Recognition of TraJ by a helical minibinder

A protein surface that mixes exposed hydrocarbon with charged and polar groups poses a double problem. A partner must cover the nonpolar parts closely, yet compensate each polar group from which it strips water. The site considered here, on the conjugal transfer protein TraJ of Enterobacteriaceae, was such a surface, formed from helices and loops. All structures and effects on binding came from a predictive model, and none was measured.

Target sequence: MVIIDPIYITHLRKIFPEISEAKLEVLTLFVYGMARKNIATLKGVSVQAVSKSLRELCDIYGVSNHDGLKTIYAIRLDLHNHLDLCS

Starting binder, 92 residues: NEEEDEFDDDEEEAAEELAARLLASLSDKERKKLKAREKRNFLKRMERMHKRRIARLARSGASPAAIELVRYFLRRVQINIREVEELIEELQ

Here is the predicted structure of the unmutated complex.
């Protein structure tokens, strides 16, 4: 099952080029408020695998907790909207 | 002091085993329907967030082009919602 629209995921990959598409899916599902168990169900993986991916994302983006990921996501989206339109 | 981590781990392990047994008891059709429902929940959240972003861009005086880009992605989310709702109905 395709989870995220391919056109939208292509757009997101420009915003988050540092991470794999698999991590970007987990990040996006989490930022949009999906509980870890529901992410695990949707992706067909264990809850531990989702937790590990979120921890790795925190390390990559230098945040101490999962809520910091939501902040980073929102900032990056806003920044790219401005950059794409000003250039 | 184990900080209840050992007890929490045992309870989590038992819950995971129960969840795995329940999922294994589902037919392929029931599993697909569960995944489709979770996808719909995610898409509804994404729809709300795109609507909020449009409103924020409008209040901050963003260009029409910036707003139209988010409106384009909102329309795609709405199409994807309709598609997943049709899939859920098909799996009834």

The starting binder met TraJ mainly through its second and third helices. Each step made one or more substitutions in the best binder so far, called the reference, and was judged against it. Substituted positions always belong to the binder.

The first step, R53M, replaced a second-helix arginine that lay against the target's Leu77. Predicted binding was greatly reduced, and the model could no longer place the binder reliably. Methionine should suit a leucine neighbor, so this contact did not explain the result.

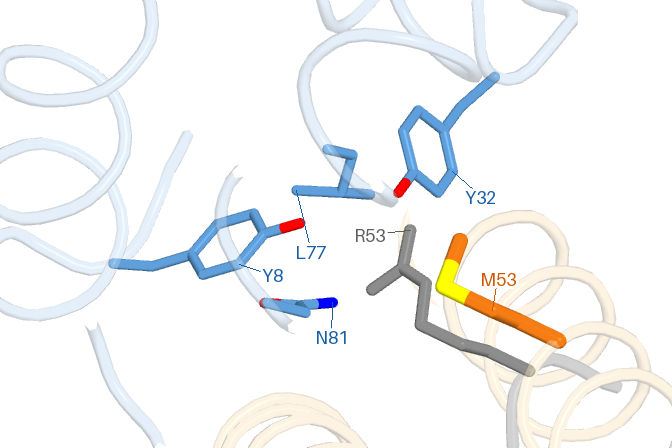
R53M beside target Tyr8, Tyr32, Leu77 and Asn81, with the old side chain gray, the new one orange and target residues blue. Each close-up shows one of several predicted models, with close polar atoms joined by dashes; the text follows the consensus of the predictions, so the two can differ.

K39I altered a second-helix lysine that rested on TraJ's Met1 and Ile3 and hydrogen-bonded to the backbone of Val2. It was computed to be highly unfavorable, leaving no dependable binding mode. Isoleucine is shorter and has no side-chain donor, so it probably could not secure the target's N-terminus.

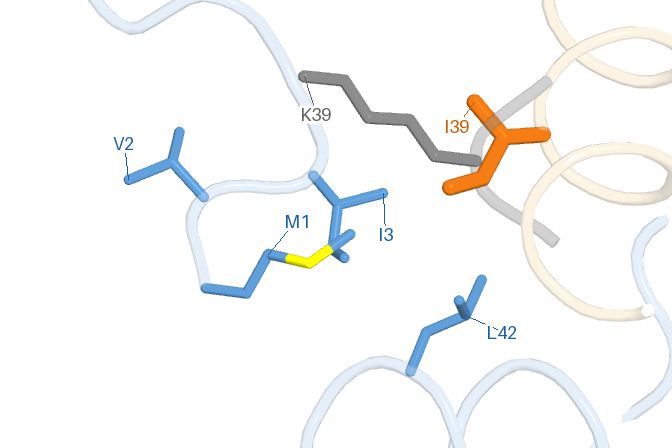
K39I near target Met1, Val2, Ile3 and Leu42.

F42L was paired with R53Q. Phe42, also on the second helix, sat among the target's Ile4, Thr28, Leu29, Tyr32 and Met34, while Arg53 touched Leu77. Predicted affinity was far lower and the arrangement uncertain. Leucine may have underfilled the hydrophobic site, although the loss of Arg53 could have sufficed.

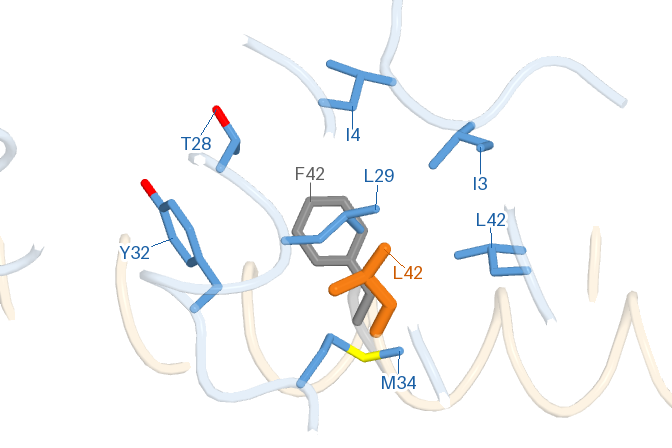
F42L, overlaid on the earlier pose, among target Ile4, Thr28, Leu29, Tyr32 and Met34.

The next step combined E16Q, F42W, R45L and V70N. Besides Phe42, it replaced Arg45, which lay on TraJ's Tyr32 and Gly33, and Glu16 and Val70, which grazed its Val47 and Asn81, respectively. The set was predicted to impair binding severely, and no convincing complex emerged. Tryptophan may have been too bulky, but its effect was not isolated.

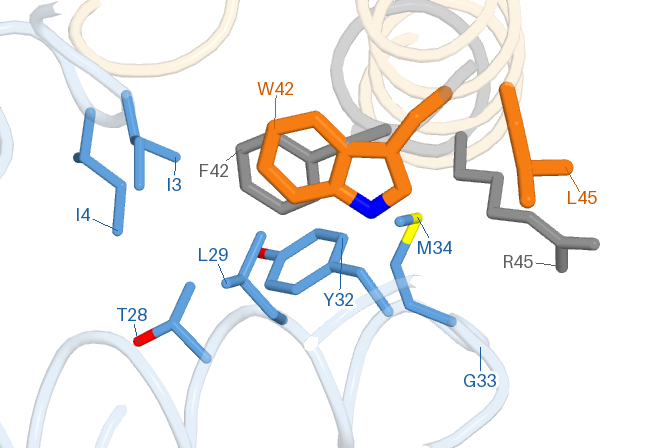
F42W and R45L, overlaid on the earlier pose, near target Leu29, Tyr32, Gly33 and Met34.

R76K exchanged one cation for another on the third helix, where Arg76 contacted the target's Asp5 and Ile7 and formed a salt bridge with the aspartate. It was predicted to be very harmful, with the binder's position left in doubt. Charge alone was apparently insufficient, perhaps because lysine lacks the reach and flat, multiple-donor head of arginine.

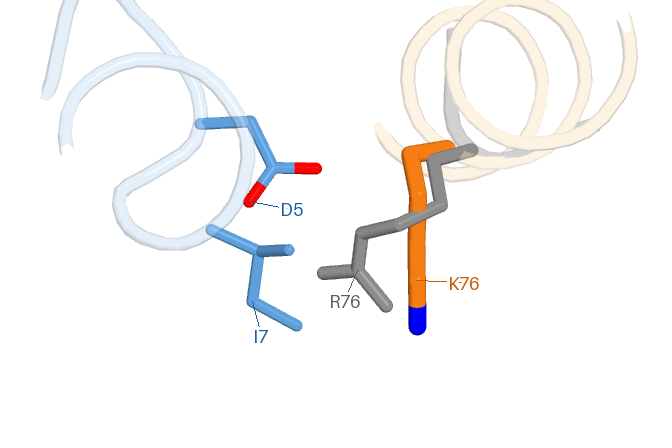
R76K, overlaid on the earlier pose, beside target Asp5 and Ile7.

In A36L with R53A, the original residues brushed the target's Met1 and packed against its Leu77, respectively. Predicted binding fell sharply, without a credible docking geometry. The result matched the earlier replacements of Arg53, though Leu36 may have contributed.

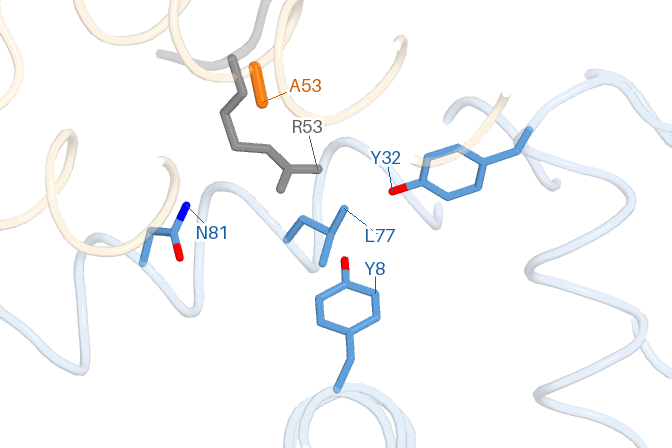
R53A, overlaid on the earlier pose, near target Tyr8, Tyr32, Leu77 and Asn81.

E38N, M49F, R53Q and Y72H were introduced together. Glu38 had lain against TraJ's Asn38 and Leu42, Met49 against Tyr32 and Arg53 against Leu77, while Tyr72 just reached Ile7. The combination was computed to be strongly unfavorable and gave no trustworthy complex. Since Arg53 was again removed, little could be inferred about the other positions.

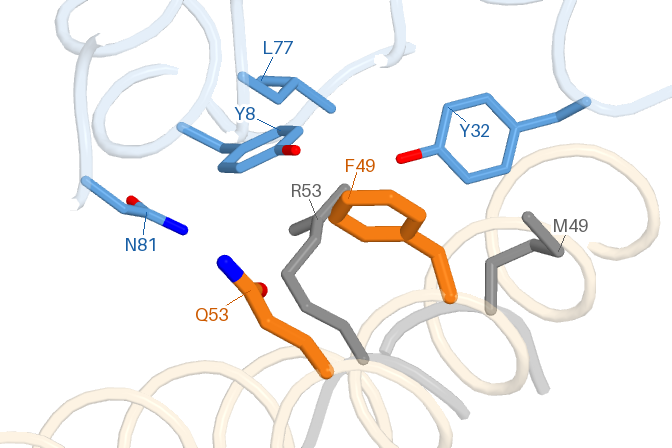
R53Q and M49F, overlaid on the earlier pose, near target Tyr8, Tyr32, Leu77 and Asn81.

E38I and N80R replaced the glutamate next to the target's Asn38 and Leu42 and a third-helix asparagine hydrogen-bonded to its Asp5. Predicted affinity was higher, and this variant became the reference. Ile38 kept the old contacts and added the target's Thr41, while Arg80 made a salt bridge with Asp5. Removing a carboxylate from beside a leucine and giving an aspartate another cation were both plausible gains, but they were not tested separately.

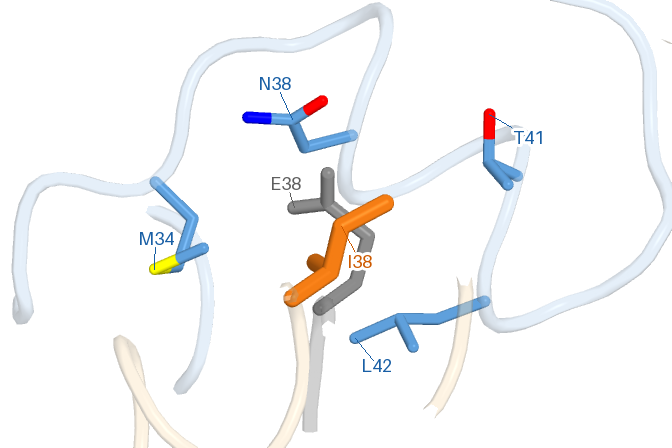
E38I beside target Met34, Asn38, Thr41 and Leu42.

E6L, M46S, F73Y and R76M followed. Glu6 had no persistent partner, whereas Met46 touched TraJ's Tyr8 and Tyr32, Phe73 its Ile7, Tyr8 and His11, and Arg76 its Asp5 and Ile7. Predicted binding was much reduced, and the binder's placement became unreliable. The lost salt bridge and the small, polar serine beside aromatic rings were both possible causes.

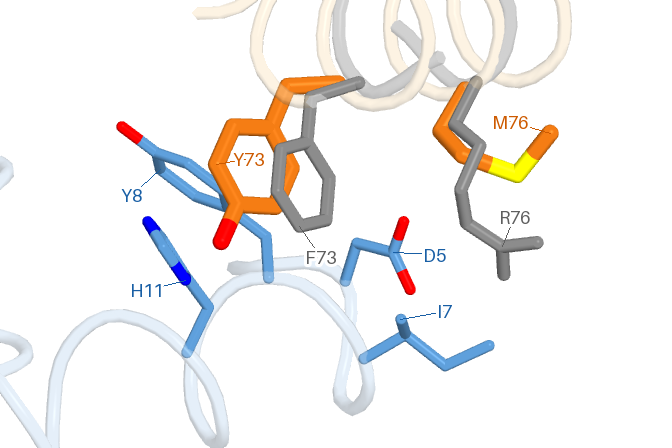
F73Y and R76M, overlaid on the earlier pose, near target Asp5, Ile7, Tyr8 and His11.

Another step joined E6Q, K39T, R56Y and F73V. Glu6 was free of lasting contacts and Arg56 skimmed the target's Asp78, while Lys39 held its N-terminus and Phe73 covered Ile7, Tyr8 and His11. The changes were predicted to be very harmful and yielded no well-defined complex. Shorter side chains at 39 and 73 may have fallen short of their partners.

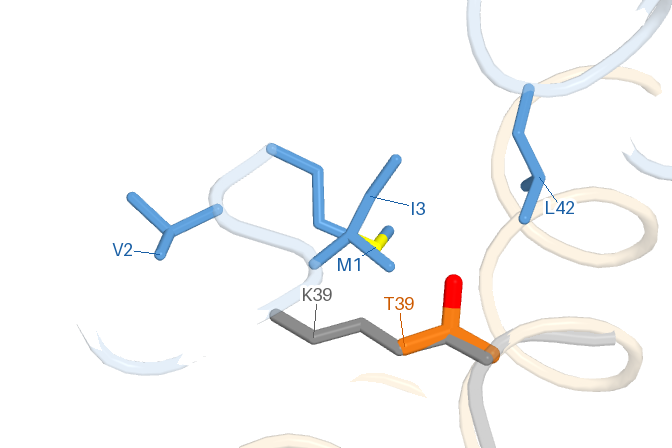
K39T near target Met1, Val2, Ile3 and Leu42.

R76E reversed the charge of the residue paired with the target's Asp5 and resting on Ile7. Predicted affinity dropped steeply, and no binding mode was assigned with confidence. A salt bridge had presumably given way to repulsion between carboxylates.

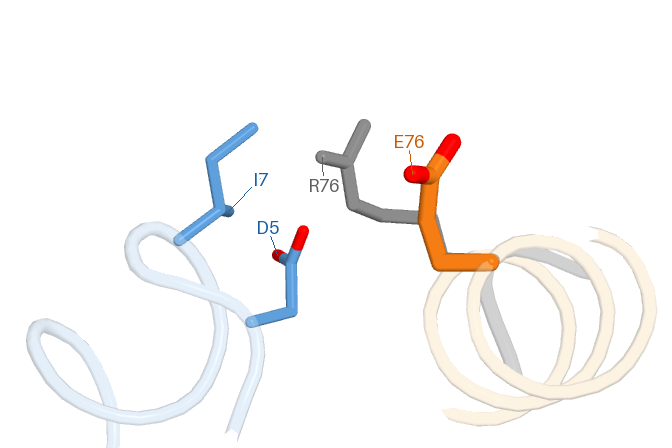
R76E beside target Asp5 and Ile7.

K35H and F42Y altered a lysine touching TraJ's Met1 and Thr41 and the phenylalanine in the hydrophobic site around its Leu29. The pair was computed to be highly unfavorable, with the geometry unresolved. Like the leucine and tryptophan before it, tyrosine may have fitted poorly, here through the cost of burying a hydroxyl, but His35 could not be excluded.

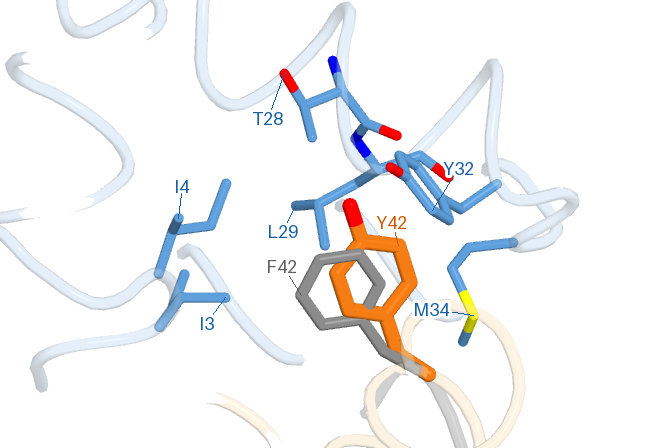
F42Y, overlaid on the earlier pose, among target Ile4, Thr28, Leu29, Tyr32 and Met34.

E3L, E6I, R56M and F73A replaced two glutamates without regular partners, the arginine bordering the target's Asp78, and the ring over its Ile7, Tyr8 and His11. This was predicted to impair binding greatly, and the model found no secure placement. Removal of the ring seemed the likeliest cause, though unproven.

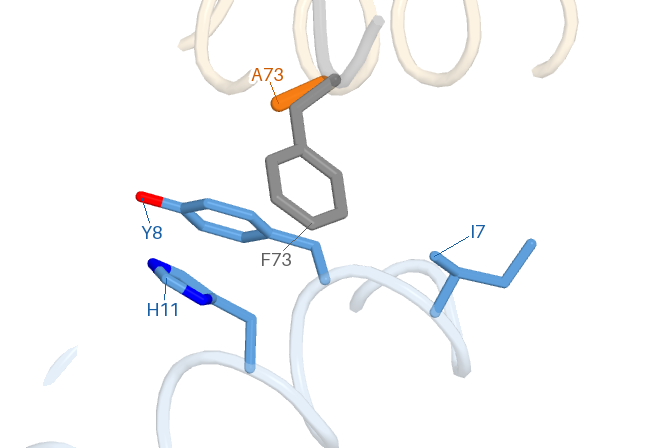
F73A near target Ile7, Tyr8 and His11.

E13L was combined with R45Y. Glu13 made no steady contact, while Arg45 in this reference hydrogen-bonded to the backbone of the target's Tyr32 and lay on Gly33. Predicted affinity was much lower. Tyr45 packed against Tyr32 but lost the hydrogen bond and the Gly33 contact, and Leu13 found no partner. Binder Lys35 and Ile38 gained contacts with target Leu42 and Met34, respectively, but extra packing apparently could not replace the backbone interaction.

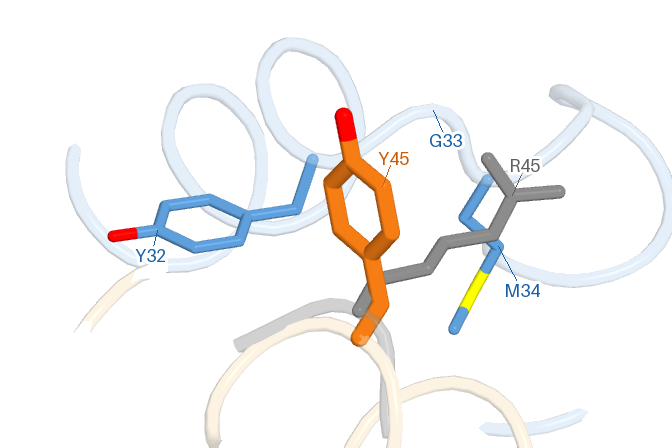
R45Y beside target Tyr32, Gly33 and Met34.

D8T changed a first-helix residue with no consistent target contact. Predicted binding was essentially unchanged, and the reference was kept. Thr8 likewise stayed clear of TraJ, which probably explained the tolerance. Binder Arg53 now touched target Leu77 and hydrogen-bonded to Asn81, without evident benefit.

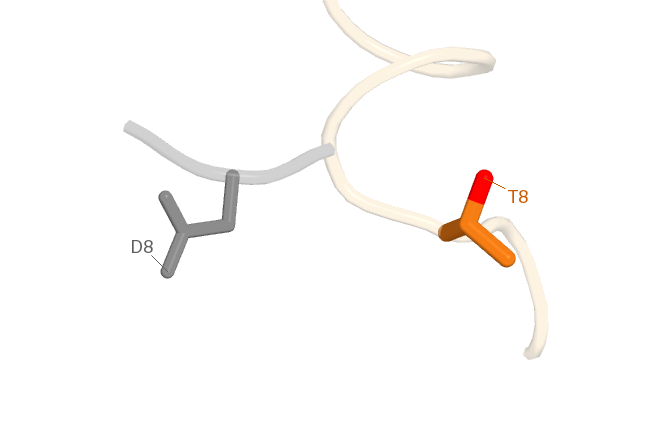
D8T, with the old binder overlaid on the new pose and no target residue close enough to be drawn.

F73L and R76Y replaced the third-helix pair that covered the target's Asp5, Ile7, Tyr8 and His11. Together they were predicted to be severely harmful, leaving the binder's orientation uncertain. Tyrosine could not supply a salt bridge, and leucine probably covered less surface than phenylalanine.

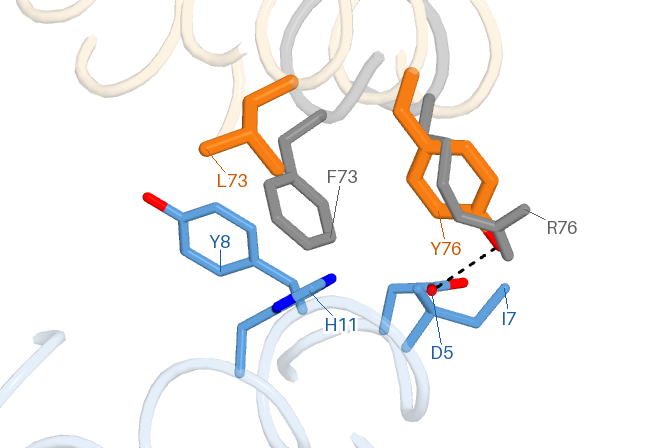
R76Y and F73L near target Asp5, Ile7, Tyr8 and His11.

A15L, E16N, L34Y and N41E were made at once. Ala15 and Asn41 lacked stable partners, Glu16 lay on TraJ's Val47, and Leu34 glanced off its Thr41. The set was predicted to improve binding and was adopted as the reference. Leu15 packed on Val47, and Asn16 touched Ser46 and Val47 and hydrogen-bonded to the latter's backbone. Tyr34 settled on Thr41, and Glu41 on the target's Met34. Elsewhere in the binder, Glu12 gained a hydrogen bond to target Ser51 and Phe42 reached Ile3, while Arg45 lost its contact with Gly33. A broader interface involving the first helix was the likely benefit, although no single substitution could be credited.

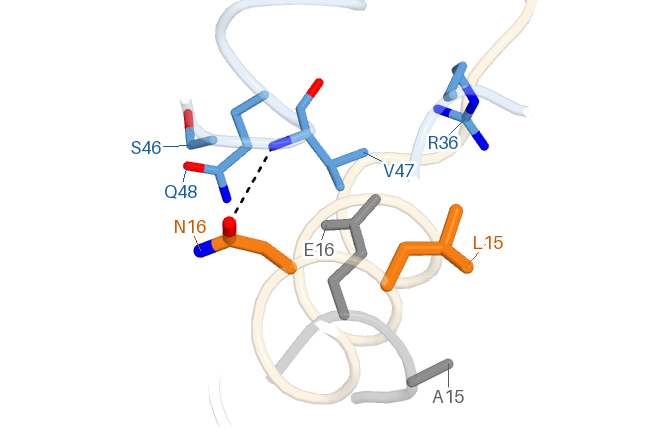
E16N and A15L near target Arg36, Ser46, Val47 and Gln48.

F7D and R76V removed a first-helix ring lying on the target's Arg36, Leu54 and His66, and the arginine bridged to its Asp5. Predicted binding was reduced. Asp7 made no lasting contact, and Val76 touched Asp5 but lost the salt bridge and the Ile7 contact. Binder Tyr72 now packed on Ile7, but the Glu12 hydrogen bond and the Leu15 contact with target Val47 disappeared. Either substitution could have been responsible.

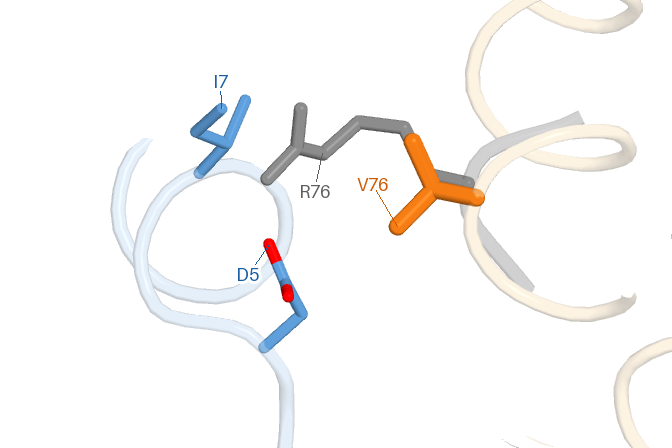
R76V beside target Asp5 and Ile7.

A19N placed an amide on the first helix, where alanine had no steady contact. It was computed to be favorable and was retained. Asn19 hydrogen-bonded to TraJ's Thr41, probably because it could reach a polar partner that a methyl group could not use. Binder Glu12 and Asn16 also gained packing and a hydrogen bond, respectively, with target Gln48, and Tyr72 met Ile7, while Leu15 left Val47.

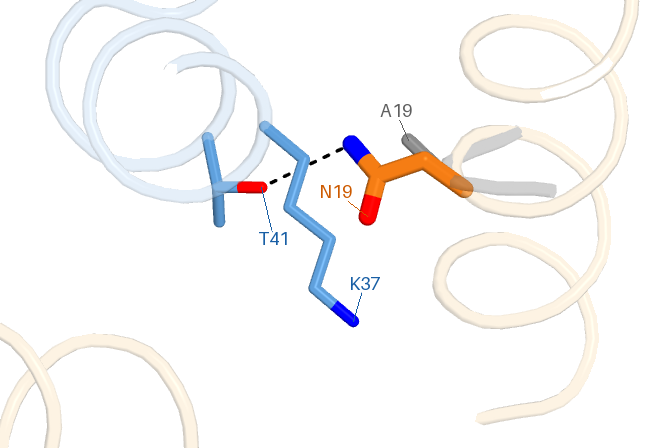
A19N near target Lys37 and Thr41.

This variant was the best overall. It carried A15L, E16N, A19N, L34Y, E38I, N41E and N80R, its interface was modelled with confidence, and its predicted affinity was far higher than at the start.

Final binder: NEEEDEFDDDEEEALNELNARLLASLSDKERKKYKARIKREFLKRMERMHKRRIARLARSGASPAAIELVRYFLRRVQIRIREVEELIEELQ

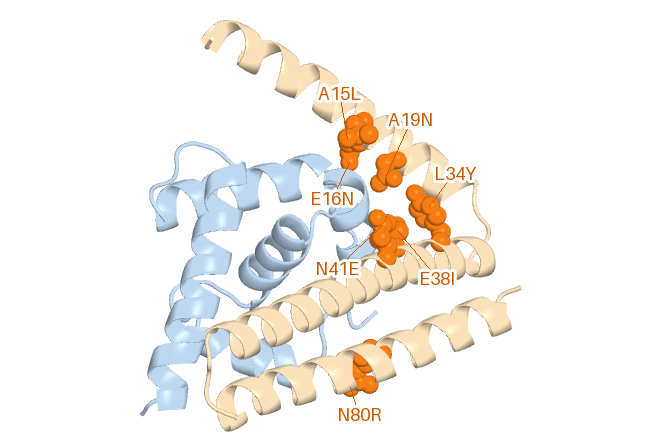
The final complex, with TraJ pale blue, the binder pale orange and side chains that differ from the start shown as orange spheres.

The predictions favored a nonpolar center on the binder: Phe42 in the site around target Leu29, Met46 and Met49 against Tyr32, Phe73 over Ile7, Tyr8 and His11, and Ile38 beside Leu42. Evidence for these came from contacts and combined substitutions. Around that center they favored long cations, with Lys39 and Arg45 bonding to the target's backbone and Arg76 and Arg80 pairing with its Asp5. On the first helix, the short amides Asn16 and Asn19 suited the Val47 backbone, Gln48 and Thr41 of TraJ, while Tyr34 on the second helix also covered Thr41.

The predictions argued most directly against isoleucine at 39, lysine or glutamate at 76, and methionine at 53, where the preference for arginine remained unexplained. Every variant that altered Phe42, Arg45 or Phe73 also fared poorly, so those are best kept while unused polar groups at the rim of the site are given partners.